The target is the acetyltransferase GCN5 from Pseudomonadota.

Target sequence: MNEIAIRSTGLDDVQAVAEFHVRSWRHTYRNLAPPHAYAILDVPYRRKMWTRKLSADDRTLIVLVAETAGRIVGMGAAGGSSKPEYGGRGAIRSLYVDSDFKRRGIGRLLLSRLAIHLTNAKYRGAALSVVRENAPAIAFYRSLNGRQIGEYVDSGPVWQSHNLVFAWDDLASLVG

Starting binder sequence: REIVIPVDDEEAEETIRRLRELQERLERLGPPKGRVAVHVIWVDEDDNPKIVTVPLPDFFGERS

A model of the two together, with the target as the first chain:
Amino acid sequence: MNEIAIRSTGLDDVQAVAEFHVRSWRHTYRNLAPPHAYAILDVPYRRKMWTRKLSADDRTLIVLVAETAGRIVGMGAAGGSSKPEYGGRGAIRSLYVDSDFKRRGIGRLLLSRLAIHLTNAKYRGAALSVVRENAPAIAFYRSLNGRQIGEYVDSGPVWQSHNLVFAWDDLASLVG
Amino acid sequence: REIVIPVDDEEAEETIRRLRELQERLERLGPPKGRVAVHVIWVDEDDNPKIVTVPLPDFFGERS
């Protein structure tokens, strides 16, 4: 029986996290993101990004992985945010589960652990953004009693995304 | 012709502003032969992809 374990990550994990993140992002956004994003948001880009974030002295940041048999099958990140749409809540910055491992409670477990971190960092709530077209993610957040608190359109001359903002104002509800 | 510039979230606004300033200066040089699309690509803190394209006048390319 291969158990799923959740752990935090550090600089030694950057390559594995970057590889998982690229696969998960490309799968999630395969019909939603502009073509240039797939080519440029690659493993070297994500490795540089996670190296910078994990080297920074940002005590609000946590990056978790879910593992089984030495293989990363999920990841989640949370931390502070200056987005006005989040209303001072902590941000869920990433949440991905390998498509072959969905429906095993991994997403709920990651989100619960992110909520514990945000509580310990003194946030009273959590928020995240999800593109409107990501119906599976929206359904998942609603099933965990996430409440849509807003929306925004990212403006730009080439591509606009319509983002829904979901929030939880009782972080204990995510832990349970 | 296209140029792609990946940037950090924190650098995106400044990069775009400088490209637009360059665009304005190049527009004053006269009619261009074409344009180069410069795509600035990044992700924000929530892992949402962003792209902004600044077309720059091209005085050395082929016209068709």
């Amino acid at each position: 029986m291969n158990e799923i374990a959740i752990r935090s990550t550090g600089l030694d994990d950057v390559q594995a996290v970057a590889e998982f993140h690229v696969r998960s992002w490309r799968h999630t956004y395969r019909n939603l993101a502009p073509p240039h994003a797939y080519a440029i948001l690659d493993v070297p880009y994500r490795r540089k990004m996670w190296t910078r974030k994990l080297s920074a002295d940002d005590r609000t940041l946590i990056v978790l992985v879910a593992e089984t048999a030495g293989r990363i099958v999920g990841m989640g990140a949370a931390g502070g945010s200056s987005k006005p749409e989040y209303g001072g809540r902590g941000a869920i910055r990433s949440l991905y589960v390998d498509s072959d491992f969905k429906r095993r409670g991994i997403g709920r477990l990651l989100l619960s652990r992110l909520a514990i971190h945000l509580t310990n960092a003194k946030y009273r709530g959590a928020a995240l953004s999800v593109v409107r077209e990501n119906a599976p993610a929206i359904a998942f957040y609603r099933s965990l009693n996430g409440r849509q608190i807003g929306e925004y359109v990212d403006s730009g001359p080439v591509w606009q995304s319509h983002n829904l903002v979901f929030a939880w104002d009782d972080l204990a509800s995510l832990v349970g | 012709r296209e140029i792609v510039i990946p940037v950090d979230d924190e650098e995106a606004e400044e990069t775009i502003r400088r490209l637009r300033e360059l665009q304005e200066r190049l527009e004053r040089l006269g009619p261009p032969k074409g344009r180069v699309a410069v795509h600035v690509i990044w992700v924000d803190e929530d892992d949402n992809p962003k792209i902004v394209t600044v077309p720059l006048p091209d005085f050395f390319g082929e016209r068709s």

Every structure and binding outcome here comes from prediction, not measurement.

Q: Say we engineer D47R into the binder's third strand. Is the prediction a gain, a loss, or no real change in binding?

A: A loss. The change swaps a short acidic side chain for a long basic one. Neither design docks convincingly, so contacts cannot explain the result, and we keep the starting design.

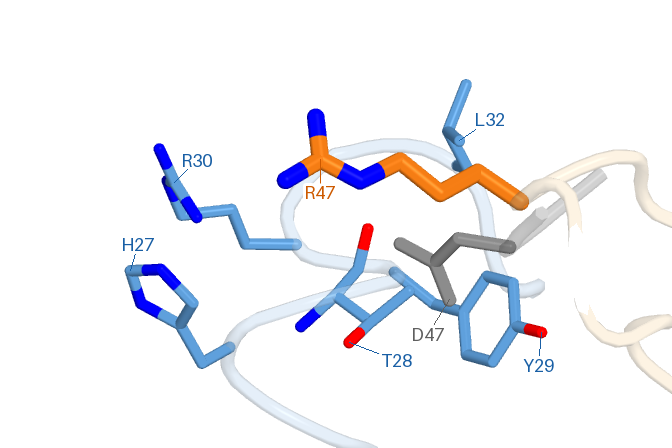
D47R near target Tyr29 and Arg30, with the old binder laid onto the new pose (old side chain gray, new one orange, target residues blue). Throughout, dashed lines are the polar contacts of just the one model drawn; the text counts only contacts that most of the models share.

Q: Can you tell me whether D47I improves or worsens predicted binding?

A: It worsens it. Isoleucine replaces the charge with a branched hydrocarbon that cannot form hydrogen bonds. The binder's placement remains uncertain, and we set this variant aside.

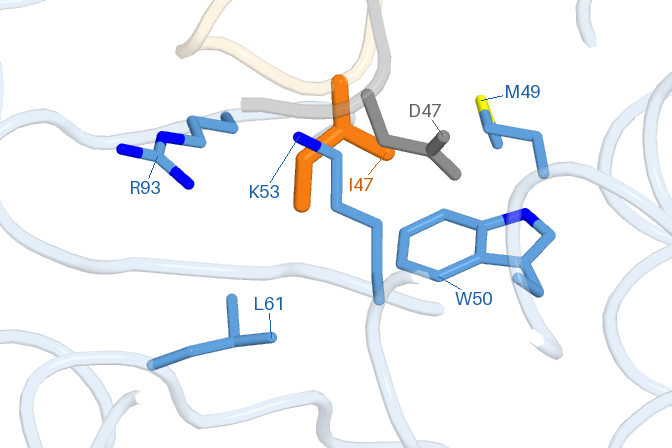
D47I near target Met49, Trp50 and Arg93, with the old binder laid onto the new pose.

Q: Does D47N leave the binder's predicted affinity intact?

A: No, it drops. Asparagine keeps roughly the shape of aspartate but lacks its charge. There is still no reliable pose, but these three losses suggest that the negative charge matters, and binder Asp47 stays.

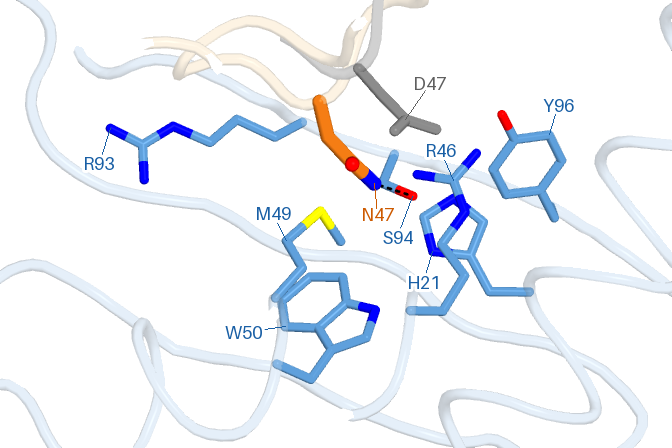
D47N near target His21, Arg46 and Tyr96.

Q: Can I order V4I with I41V, in the first and second strands, without expecting to lose binding?

A: Yes, predicted binding holds steady. One side chain gains a carbon, the other loses one, and both remain branched and hydrophobic. The pose is still unresolved, so we continue from the starting design.

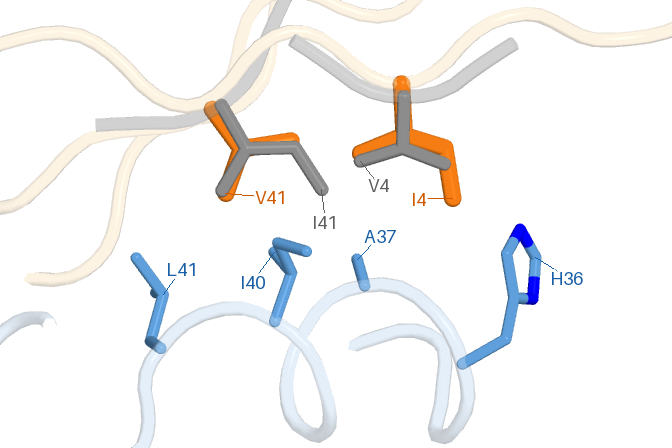
V4I and I41V near target His36, Ala37, Ile40 and Leu41.

Q: Does R20Y, in the helix, together with D47H reduce the binder's computed affinity?

A: Yes, it reduces it, and neither change is kept. Removing the acid at binder position 47 again coincides with a loss, though we cannot separate its effect from the tyrosine's and have no dependable contacts to consult.

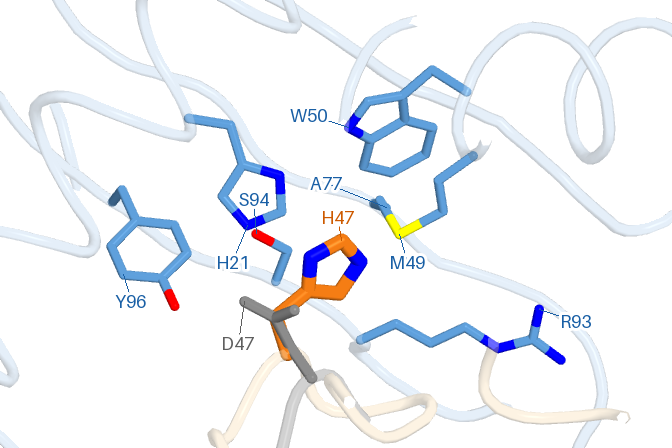
D47H near target His21, Arg93 and Tyr96.

Q: Say we engineer I41F and V43Q into the second strand. Gain, loss, or no real change in modelled binding?

A: A loss. One position becomes bulkier and aromatic, the other longer and polar. Without a trustworthy pose or separate variants, we cannot tell which is responsible, and we drop both.

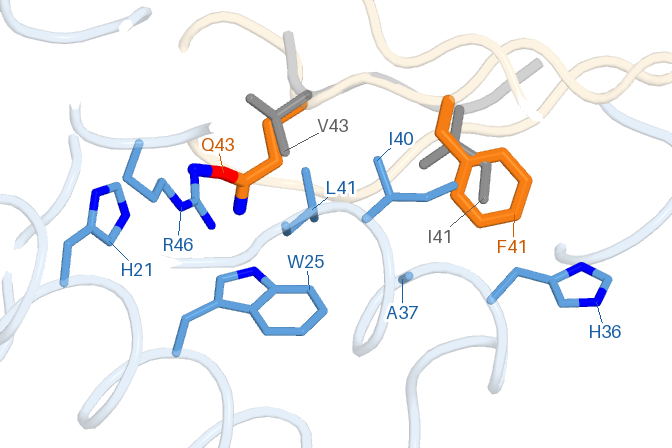
I41F and V43Q near target Ile40, Leu41 and Arg46.

Q: Can you tell me whether V4W, in the first strand, improves or worsens predicted binding?

A: It improves it. The binder now adopts a credible pose, with its Trp4 lying against target His36 and Ile40. The broad ring plausibly covers a surface that valine and isoleucine are too small to span. This variant becomes the best design so far.

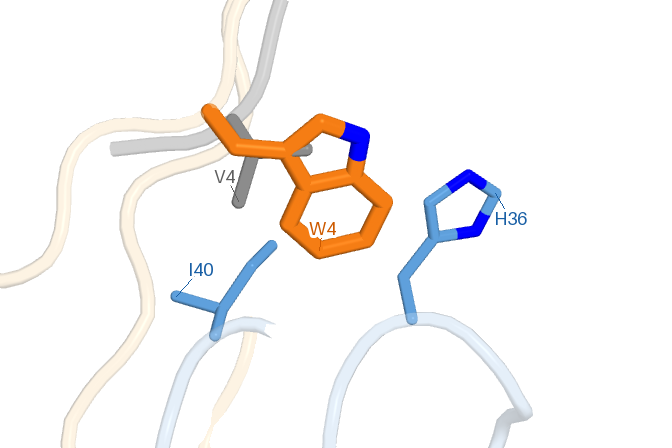
V4W beside target His36 and Ile40.

Q: Does adding V43K, in the second strand, leave predicted affinity intact?

A: No, it drops sharply. Binder Val43 nestles against target Leu41, Tyr45 and Arg46, with a backbone hydrogen bond to Tyr45. With lysine, the binder can no longer be placed reliably. A long, positive side chain probably fits poorly in a largely hydrophobic spot beside an arginine, so valine stays.

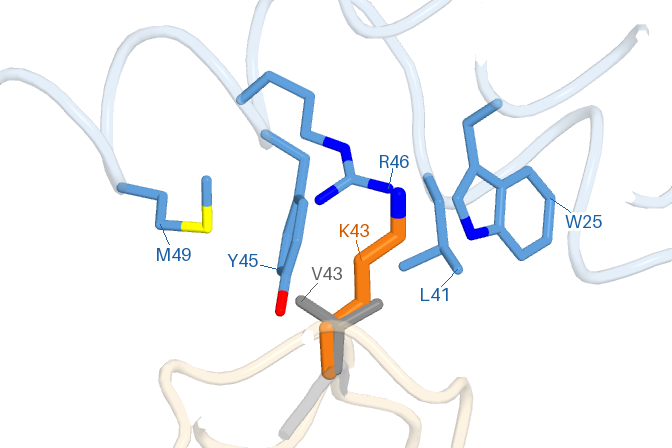
V43K laid onto the earlier design's pose, near target Leu41, Tyr45 and Arg46.

Q: Can I order P49M, in the third strand, without expecting to lose binding?

A: Yes, predicted binding improves greatly. Binder Pro49 touches target Trp25, Tyr29 and Trp159. Methionine keeps both tryptophans, gives up Tyr29 and reaches target Ala33, Ala37 and Leu41.

Its flexible chain seems to fill this hydrophobic pocket well enough to outweigh losses elsewhere: binder Val43 leaves target Arg46, and binder Asp47 loses a backbone hydrogen bond to target Trp25. We carry P49M forward with V4W.

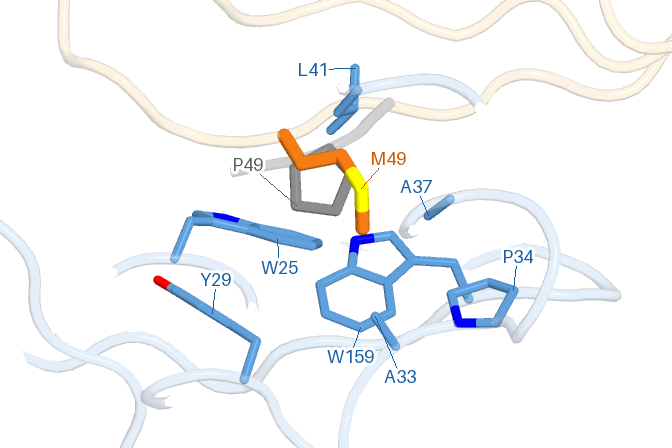
P49M among target Trp25, Ala33, Ala37, Leu41 and Trp159.

Q: Does W42M, in the second strand, reduce the binder's computed affinity?

A: Yes, it reduces it. Either side chain only grazes target Tyr45, so the effect may be indirect, with tryptophan supporting the strand. Its binder neighbors Ile41 and Val43 lose their packing against target Ile40 and Leu41, respectively. New contacts, including a salt bridge from binder Glu11 to target Lys48, apparently do not compensate. We keep the tryptophan.

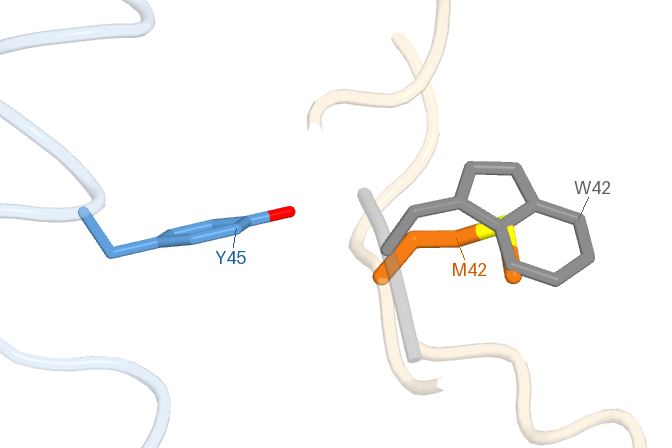
W42M beside target Tyr45.

Q: Say we engineer T53I into the third strand. Gain, loss, or no real change in predicted binding?

A: A loss. Both residues rest on target Pro157, but contacts shift elsewhere. Some are gained, while binder His39, Ile41 and Val43 come away from target Val158, Ile40 and Leu41, respectively. A less well seated second strand may be the cause, and threonine stays.

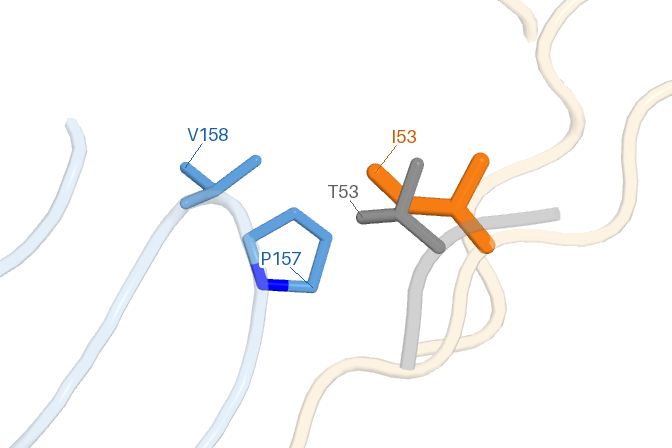
T53I near target Pro157 and Val158.

Q: Can you tell me whether D8L, in the loop before the helix, with N48I, in the third strand, improves or worsens modelled binding?

A: The pair improves it. Binder Asp8 only brushes target Arg52, whereas leucine lies against target Tyr45, Lys48, Met49 and Arg52. Remember that lysine and arginine have hydrocarbon stems that a leucine can use.

Binder position 48 trades a hydrogen bond to target Tyr152 for packing against target Ser129. Binder Glu11 gains a salt bridge to target Arg52, and binder Val43 exchanges target Leu41 for Arg46. Neither change can be credited alone, and both enter the best design so far.

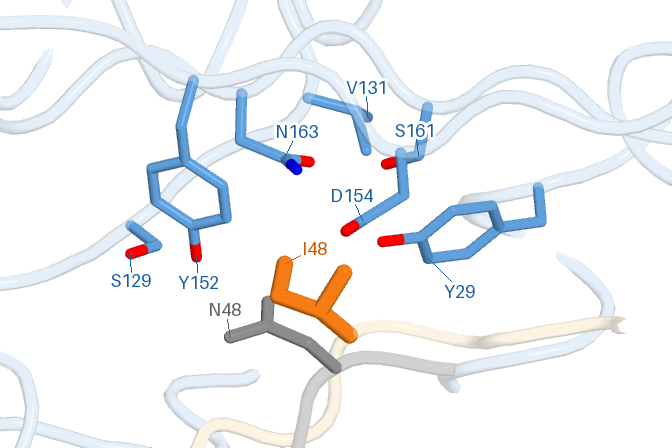
N48I near target Ser129, Val131 and Tyr152.

Q: Does W4Y leave the binder's predicted affinity intact?

A: Yes, it is essentially intact. Binder Trp4 by now touches target Pro34, His36 and Ile40, and tyrosine keeps the latter two. An aromatic ring over those residues seems sufficient. With nothing gained, we retain tryptophan.

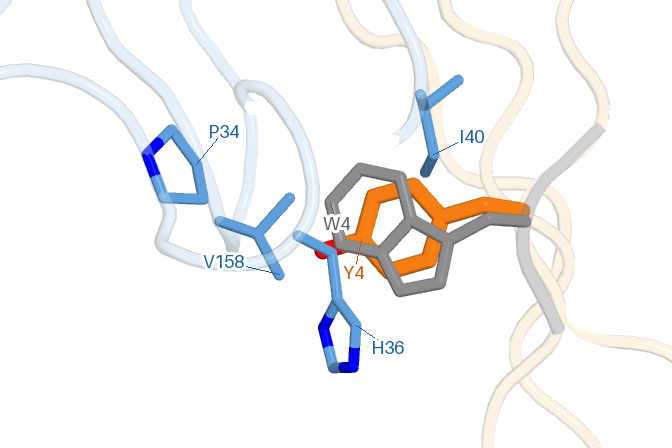
W4Y near target Pro34, His36 and Ile40.

Q: Can I order M49H without expecting to lose binding?

A: No, predicted binding drops. Histidine keeps target Trp25, Ala33 and Trp159, hydrogen bonds to the last, and adds Tyr29, but it misses Ala37 and Leu41. Proline misses those too, which suggests that methionine's hydrophobic reach matters. Binder Asp46 also loses its salt bridge to target Arg93. Methionine stays.

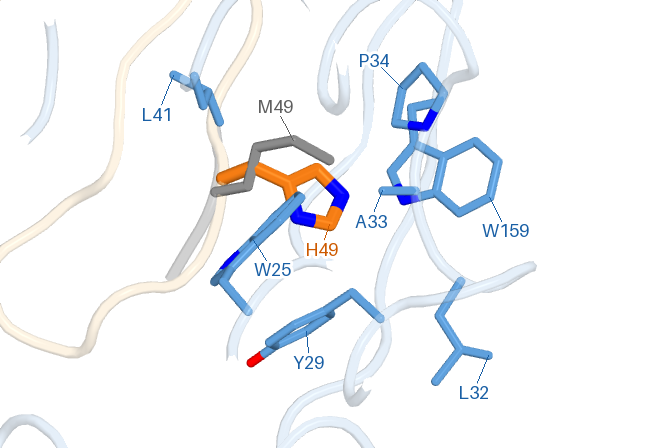
M49H among target Trp25, Tyr29, Ala33 and Trp159.

Q: Does V7I, in the loop after the first strand, reduce computed affinity?

A: No, it leaves it about as is. Either residue makes a backbone hydrogen bond to target Tyr45, which probably explains why an extra side-chain carbon matters little. We keep valine.

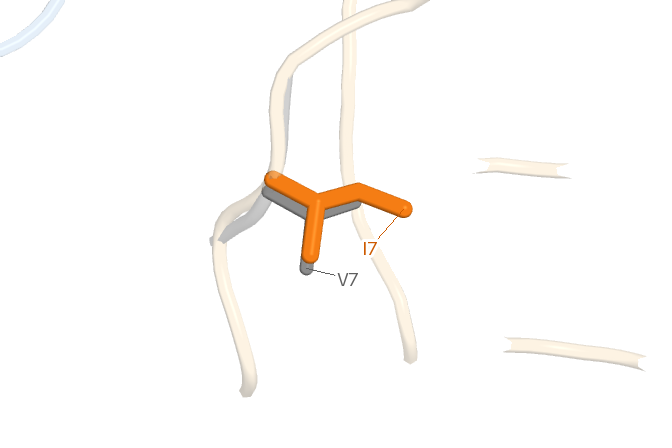
V7I, with no target residue close enough to be drawn.

Q: Say we engineer I48F into the binder. Gain, loss, or no real change in predicted binding?

A: No real change. The ring keeps target Ser129 and adds Val130 and Asn163. Among other shifts, though, binder Glu45 loses its salt bridge to target Arg93, and binder Asp46 its hydrogen bond to target Tyr86. The gains and losses may cancel, and isoleucine stays.

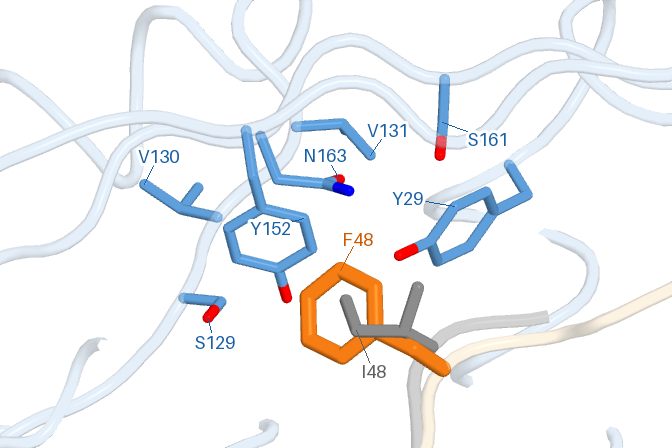
I48F near target Ser129, Val130 and Asn163.

Q: Can you tell me whether T53I improves or worsens predicted binding now that the binder carries Leu8 and Ile48?

A: It worsens it severely. Binder Thr53 sits against target Pro157, but the isoleucine variant has no dependable pose. Two losses suggest a preference for the smaller, polar threonine, which we keep, although the contacts do not explain the size of this drop.

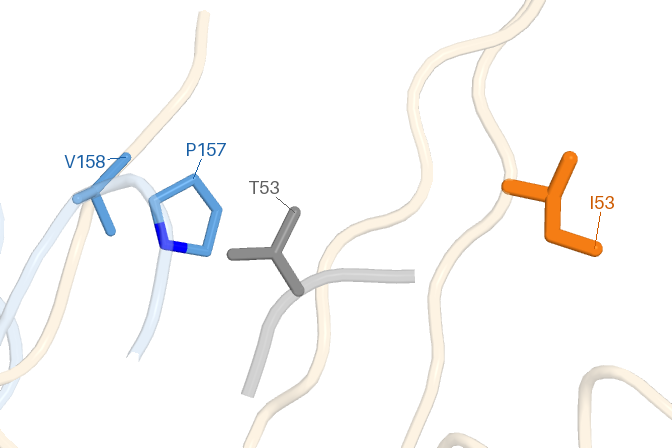
T53I laid onto the earlier design's pose, near target Pro157 and Val158.

Q: Does I51V, in the third strand, leave modelled affinity intact?

A: Yes, it is about the same. The shorter valine loses target Pro34 but still meets Val158 and Trp159, which appear to be enough. We keep isoleucine.

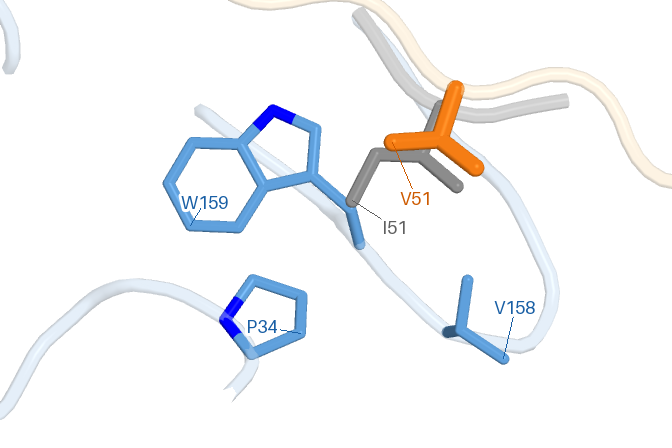
I51V near target Pro34, Val158 and Trp159.

The best design overall carries V4W, D8L, N48I and P49M, and is predicted to bind far better than the start, with a confidently modelled interface.

Final sequence: REIWIPVLDEEAEETIRRLRELQERLERLGPPKGRVAVHVIWVDEDDIMKIVTVPLPDFFGERS

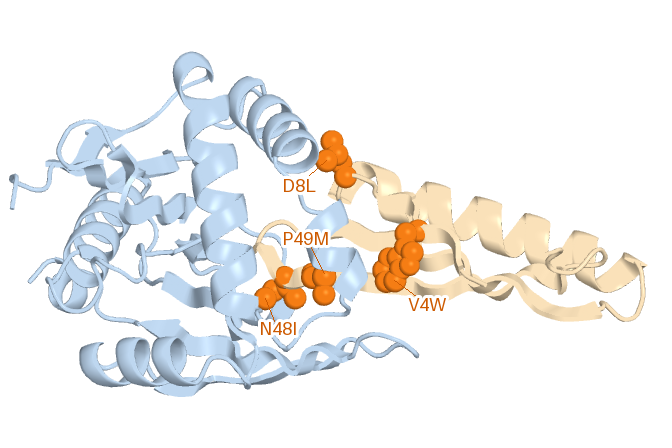
The whole final complex, with the target pale blue, the binder pale orange and the side chains changed from the start as orange spheres.

So what does this target want from a binder? The predictions favor an aromatic ring at binder position 4, over target His36 and Ile40, and methionine at 49, reaching target Trp25, Ala37, Leu41 and Trp159. They also favor binder Leu8 and Ile48 as a pair. Binder Ile41, Val43 and Ile51 extend the hydrophobic surface, and there is some latitude at positions 7, 48 and 51.

Beside that surface, the modelled interface sets an acidic stretch against the target's basic residues. Binder Asp44, Glu45 and Asp46 form salt bridges with the target's Lys83 and Arg93 patch. Binder Asp47 pairs with target Arg46 and hydrogen bonds to target His21 and Tyr96, which may explain why every variant replacing it fares worse.

The predictions argue against removing that acid, or placing lysine at binder position 43, histidine at 49, isoleucine at 53 or methionine at 42, even though that last position hardly meets the target.